Student: The target is a HepT-like domain-containing protein from Chloroflexota, possibly just one domain of it: MIVQYRILHQQLKAEWVNVRAAAEKAQAAYADIGNYRVDAAALNLQGFYSGIERLFEWIGRQIDGTIPQSTSWHRDLLRQMVLDVPGIRPQVIKEETAKLLDEYLGFRHVVRNLYSWDLNTAKVARLIDLLPQALDKIEVDLDEFGRFLQSAGEVDSED

The starting design is a 65-residue minibinder: VDFSSLSITDLRHLLAMVLRKIPRRAAAVRRSPHHRRDHRRNLRRLARYQRQLPQIRREIRKKAA

Backbone model:
Amino acid sequence: MIVQYRILHQQLKAEWVNVRAAAEKAQAAYADIGNYRVDAAALNLQGFYSGIERLFEWIGRQIDGTIPQSTSWHRDLLRQMVLDVPGIRPQVIKEETAKLLDEYLGFRHVVRNLYSWDLNTAKVARLIDLLPQALDKIEVDLDEFGRFLQSAGEVDSED
Amino acid sequence: VDFSSLSITDLRHLLAMVLRKIPRRAAAVRRSPHHRRDHRRNLRRLARYQRQLPQIRREIRKKAA
Repeated sequence: MIVQYRILHQQLKAEWVNVRAAAEKAQAAYADIGNYRVDAAALNLQGFYSGIERLFEWIGRQIDGTIPQSTSWHRDLLRQMVLDVPGIRPQVIKEETAKLLDEYLGFRHVVRNLYSWDLNTAKVARLIDLLPQALDKIEVDLDEFGRFLQSAGEVDSED
Repeated sequence: VDFSSLSITDLRHLLAMVLRKIPRRAAAVRRSPHHRRDHRRNLRRLARYQRQLPQIRREIRKKAA
């Protein structure tokens, strides 16, 4: 199997821009005045986690050679990124980062309805409050993993 | 690559990668005809891995001490 470390690193950097943009839009939407601020924030929080999950899918497919196939694959993929895979790659993210991301994973498929409005509003507020810490921890961890990818790409250079 | 800036964990993963690549690249050298461009490319890549191996091992020894 040929791993394109340099290309993967650039893919992760490019997608990180989209992930940050989604997080910023969620914060901006929640800070705005209007009847739909919670809905707009929720949409962007879901986009935030979808972007992170895309990063993890690329790493799983291109480095690990597999991603989870179970009905719980979303959570299994998040857990896969915490693993140090001996001889293959270090951790992508640390355990504390994964715990924060699990909050966003749990919100990923929440369906809004009239009977759960107050609960969804509280969940969005919590996720917005956690978001600066989550972004900081994810960015630190992805920068560390990116340095590994850069070094692996240089070692594996094709000329 | 500046191996001295990497953690011992990262260095061990790179070592494992290089150790896997050496026999694969050596086999590619044996299979490719001497006068083809891919033969020369395979030789250069093999030589690169062989040079990197002791550099990575040396840095691991430093950090493990």

Where do they meet?

Tutor: Mainly along the target's C-terminal helix and tail, E144 to D159, with Y5 and the loop from D84 to P90 alongside. The binder's first helix lays L14 and M17 against a nonpolar patch formed by target F148, A152 and V155. Binder K21, R45 and R48 form salt bridges with the acidic tail. Every structure here is computed, as is every verdict on whether an edit helps binding.

Student: What does the first step, H13->V in the binder's first helix, do?

Tutor: The predicted effect is negative. H13 hydrogen-bonds to target D84 and the backbone of G87 and R89, and rests against P86, P90 and F148. Valine cannot make those side-chain hydrogen bonds, but the variant's placement is too uncertain to say what replaces them. The starting sequence remains the working design.

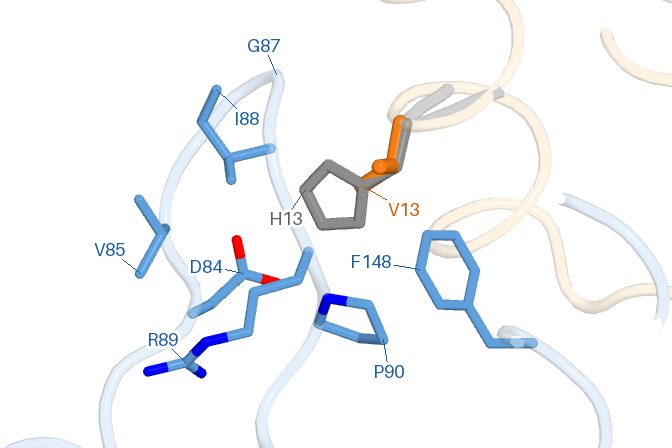
H13->V laid onto the earlier pose near target D84, R89 and F148, with the old side chain gray, the new one orange and target residues blue. Throughout, dashed lines are the polar contacts of just the one model drawn; the description keeps to bonds found in a majority of the models.

Student: What about D10->A, a turn earlier in that helix?

Tutor: It scores above the start and becomes the working design. Both side chains touch target F148, and a methyl group probably suits that aromatic ring better than a carboxylate does. Elsewhere, binder L6 gains contact with target R147, while binder Y49 loses its hydrogen bond to D156 and Q52 loses its packing with V155.

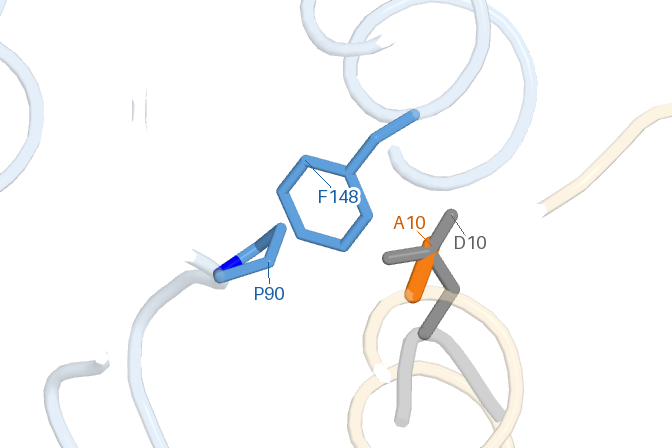
D10->A beside target P90 and F148.

Student: Suppose we combine V1->Q at the N-terminus with R48->H in the second helix.

Tutor: That variant is far less likely to bind, by the model, and is dropped. V1 lies against target S151 and E154, and R48 hydrogen-bonds to the backbone of S157. The new pose is unreliable, and neither edit can be singled out.

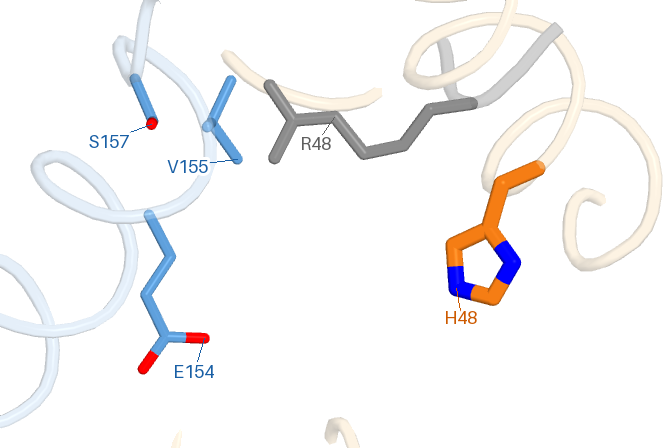
R48->H laid onto the earlier pose near target E154, V155 and S157.

Student: And S5->V, in the binder's opening loop?

Tutor: It is predicted to be neutral, so serine stays. Position 5 hydrogen-bonds to target R147 through its own backbone. Valine keeps that bond and adds some packing, with no evident benefit.

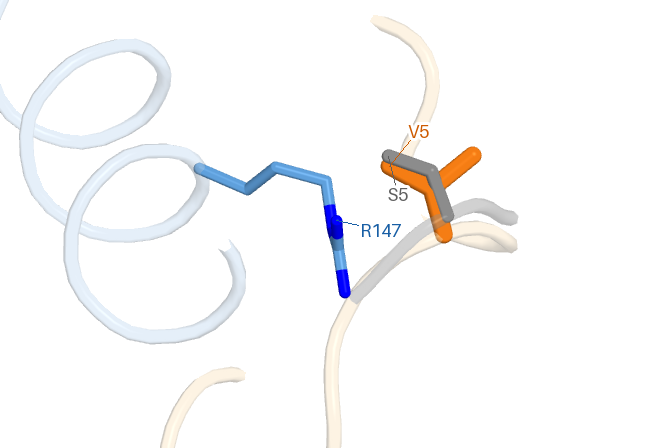
S5->V beside target R147.

Student: How does S5->D compare?

Tutor: It scores level with the working design and is not kept. Aspartate might be expected to pair with target R147, but only the same backbone bond appears.

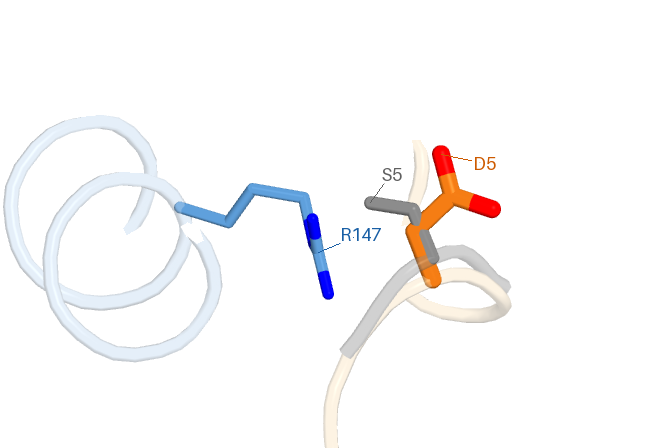
S5->D beside target R147.

Student: What happens with H13->V now that A10 is present?

Tutor: The predicted effect is strongly positive, and V13 joins the working design. Histidine's hydrogen bonds to target D84 and R89 give way to valine packing against G87, I88, R89 and F148. Binder T9 gains contact with D84, while L6 leaves S151.

Only position 10 distinguishes this from the first step, so the edit depends on its context. Perhaps A10 and V13 together form a nonpolar face that fits around F148, which D10 would interrupt.

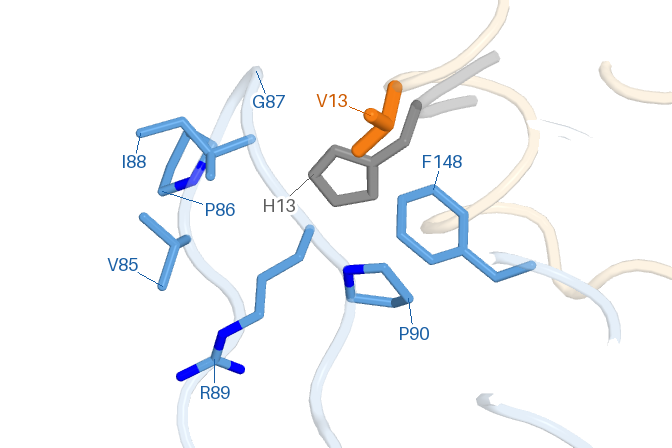
H13->V between target F148 and the loop from V85 to P90.

Student: Next, S5->Q with R48->D?

Tutor: The pair is neutral by the score and is left behind. Q5 leans on target R147, which serine only grazes. D48 loses the arginine's hydrogen bonds to the backbone of E154 and S157. Either those bonds are dispensable or the edits offset each other.

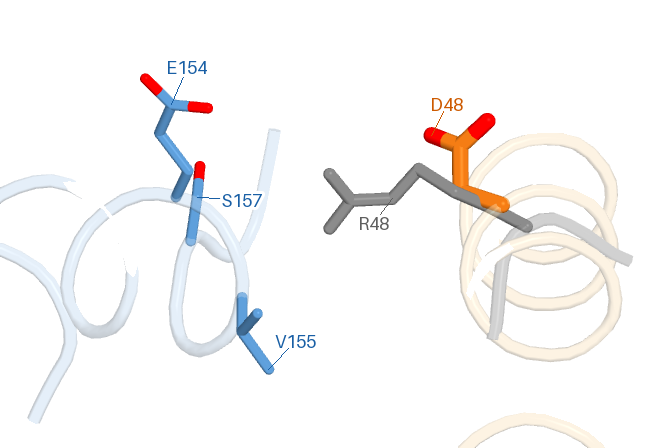
R48->D near target E154, V155 and S157.

Student: And L6->N in the opening loop, with Q52->L in the second helix?

Tutor: Together they are predicted to be beneficial, and both enter the working design. L6 rests against target R147, whereas N6 hydrogen-bonds to S151 and the backbone of F148. Q52 only brushes V155, and L52 has no lasting contact.

Binder F3 also gains packing with V155, and S5 and R20 gain hydrogen bonds to R147 and the G87 backbone respectively, while M17 loses contact with D156. The asparagine's bonds are a plausible explanation, but neither edit is tested alone.

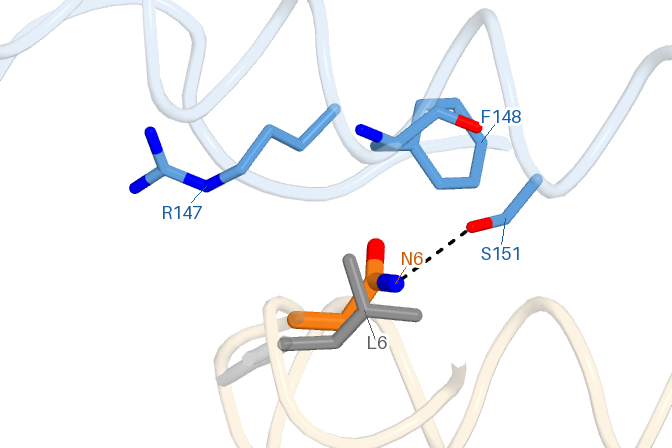
L6->N beside target R147, F148 and S151.

Student: What about S5->V with L15->E?

Tutor: The predicted effect is negligible, and neither is adopted. V5 again keeps the backbone bond and adds packing with target R147. Position 15, in the first helix, makes no stable contact as either leucine or glutamate.

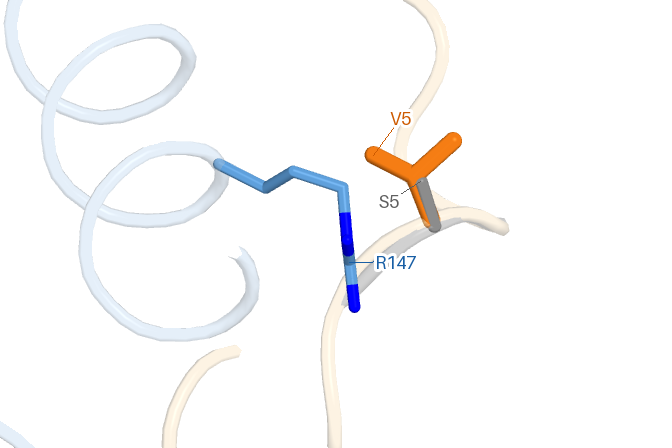
S5->V beside target R147, in the variant that also carries L15->E.

Student: And S5->V alone on this background?

Tutor: It scores about the same, so S5 remains. Valine meets target R147 as before, and binder R45 gains a salt bridge with D159. Extra contacts need not improve a prediction.

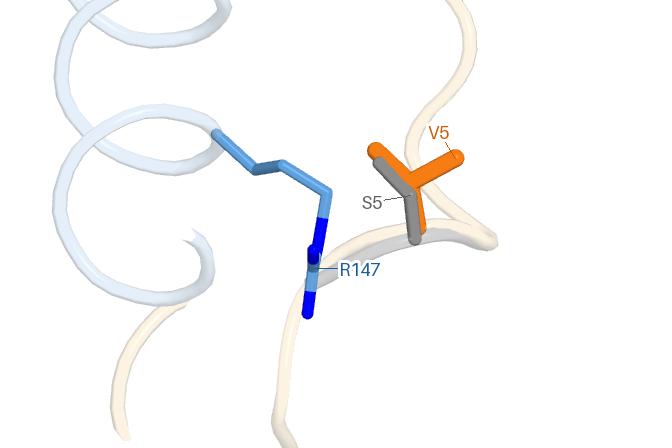
S5->V as a single edit beside target R147.

Student: What does I8->L do, early in the first helix?

Tutor: It is predicted to be neutral and is not retained. Neither side chain engages the target consistently, and their chemistry is very similar.

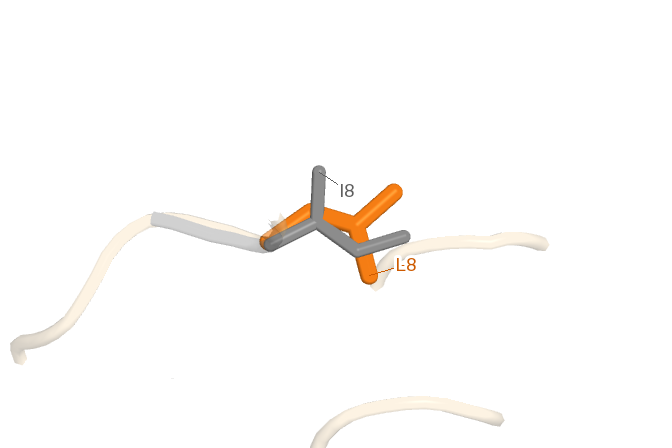
I8->L, with no target residue close enough to be drawn.

Student: And next door, S7->D?

Tutor: That is inferior by the score, so serine stays. S7 sits just within reach of target E144. Aspartate brings a negative charge close to that glutamate, and repulsion is the likely cost.

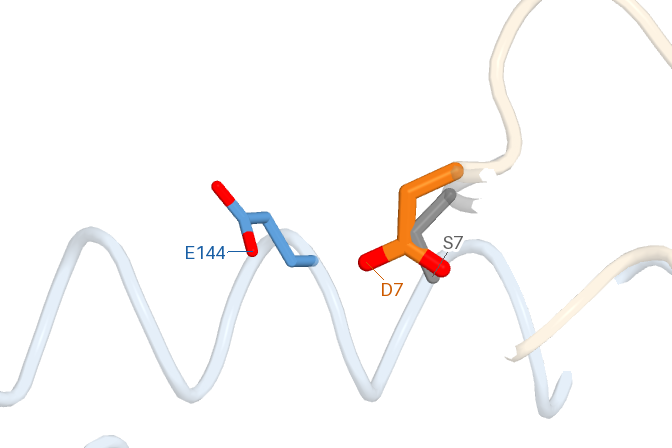
S7->D near target E144.

Student: How does R25->N fare, farther along the first helix?

Tutor: It scores below the working design and is discarded. R25 makes only glancing contact with target E158, and asparagine makes nothing steady. Arginine may help by attracting the acidic tail from a distance.

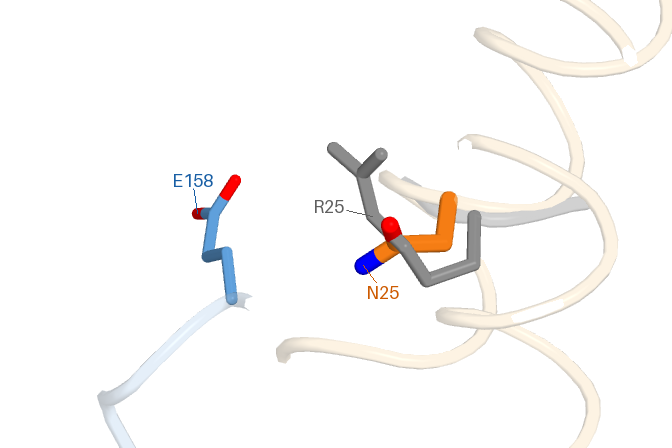
R25->N near target E158.

Student: What if S5->V and I8->L come together?

Tutor: They are predicted to be neutral together, as they are separately, and the working design is unchanged. V5 keeps the backbone bond and packs with target R147, while L8 stays out of the interface.

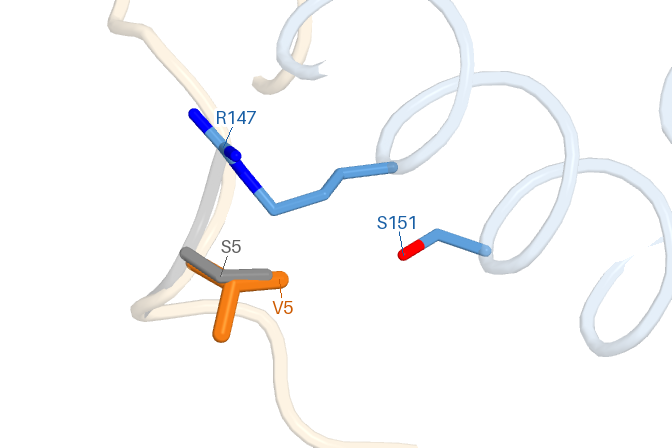
S5->V near target R147 and S151, in the variant that also carries I8->L.

Student: And R25->A?

Tutor: It is predicted to be deleterious, so R25 stays. The faint contact with target E158 disappears, and binder Y49 loses its packing with V155 and its hydrogen bonds to the backbone of V155 and S157. Alanine and asparagine both remove a positive charge, which supports the idea that the charge matters here.

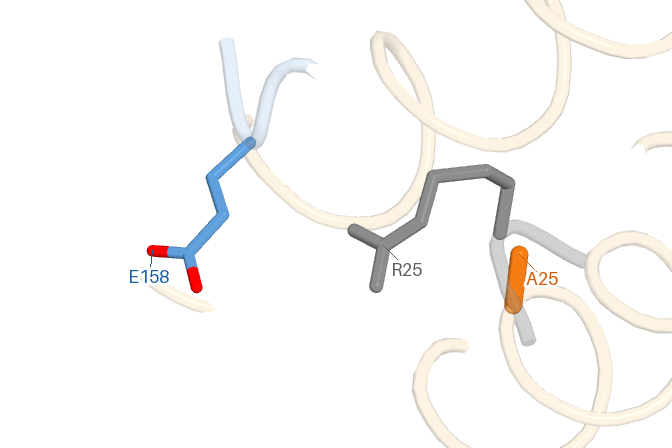
R25->A near target E158.

Student: What about V13->D?

Tutor: By the model, it is less likely to bind, and valine is kept. Aspartate preserves the contacts with target I88, R89 and F148 and adds hydrogen bonds to the backbone of G87 and I88. Binder A16 also meets G87. However, the carboxylate lies near target D84 and against F148, so repulsion and the cost of shedding water probably outweigh those gains.

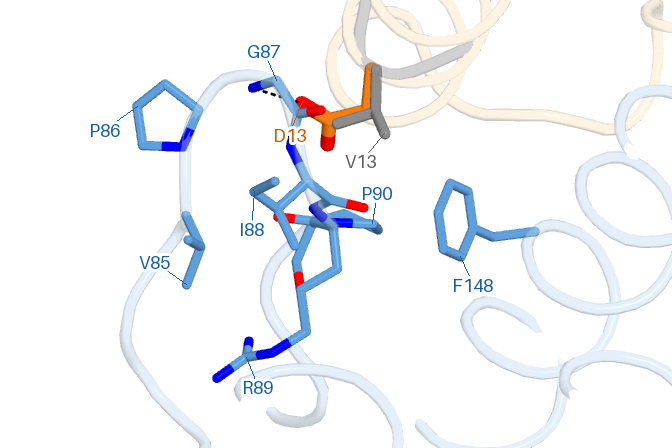
V13->D between target F148 and the loop from V85 to P90.

Student: And R25->N with N42->D in the second helix?

Tutor: The predicted effect is negative, and neither is kept. Position 25 again loses its light touch on target E158, while position 42 has no persistent contact before or after. R25->N alone already lowers the score, so the part played by D42 is unclear.

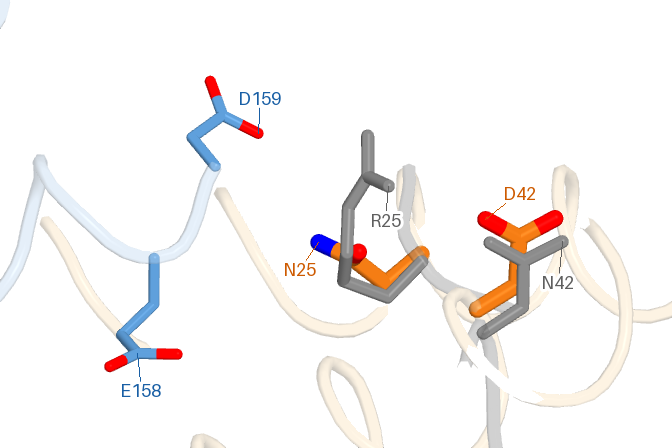
R25->N and N42->D near target E158 and D159.

Student: What happens with N6->Y and K21->N?

Tutor: The variant scores far below the working design and is set aside. N6's hydrogen bonds to target F148 and S151 are lost, along with K21's salt bridge to D156. The binder shifts, with Y6 bonding to the backbone of D84 and N21 to that of D64. Binder V1 and F3 lose their hold on the C-terminal helix. The bulky tyrosine, the missing charge or both could be responsible.

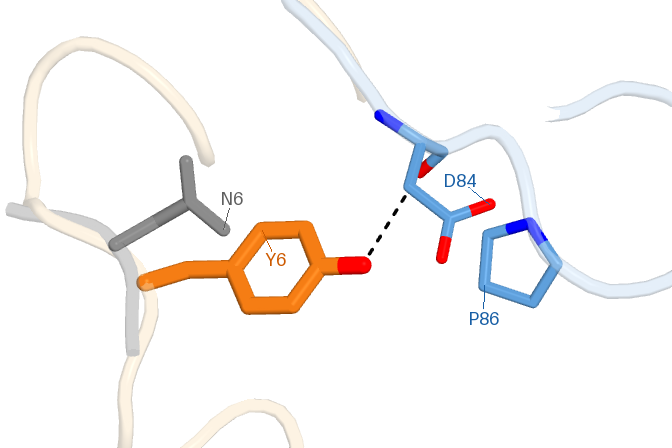
N6->Y near target D84 and P86, with the old binder laid onto the new pose.

Student: Which design comes out best overall?

Tutor: The one carrying D10->A, H13->V, L6->N and Q52->L. It scores far above the start, and its interface is predicted with confidence: VDFSSNSITALRVLLAMVLRKIPRRAAAVRRSPHHRRDHRRNLRRLARYQRLLPQIRREIRKKAA

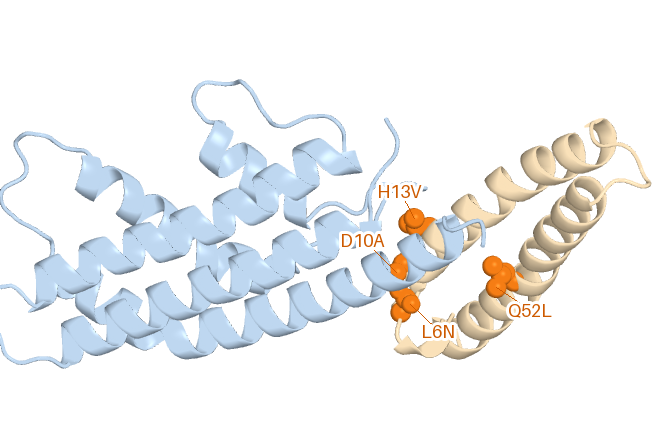
The final complex, with the target pale blue, the binder pale orange and side chains that differ from the start as orange spheres.

Student: So what does this target want from a binder?

Tutor: The predictions favor a nonpolar face on the first helix. Small A10 and compact V13 fit between target F148 and the neighboring loop, with valine helping only once A10 is present. L14 and M17 cover F148, A152 and V155, and F3 and Y49 also meet V155, though those binder positions are never varied.

Around that face, the favored design uses polar side chains: N6 bonding to target S151 and the F148 backbone, R20 to the G87 backbone, and K21, R25, R45 and R48 toward the acidic tail. Of these, only R25 is tested alone, and R48 may be replaceable. Positions 5, 8 and 15 tolerate the edits tried.

The predictions argue against acidic side chains at binder positions 7, 10 and 13, near target E144, F148 and D84, and against removing the positive charge at 25. They also strongly disfavor the pairs V1->Q with R48->H and N6->Y with K21->N.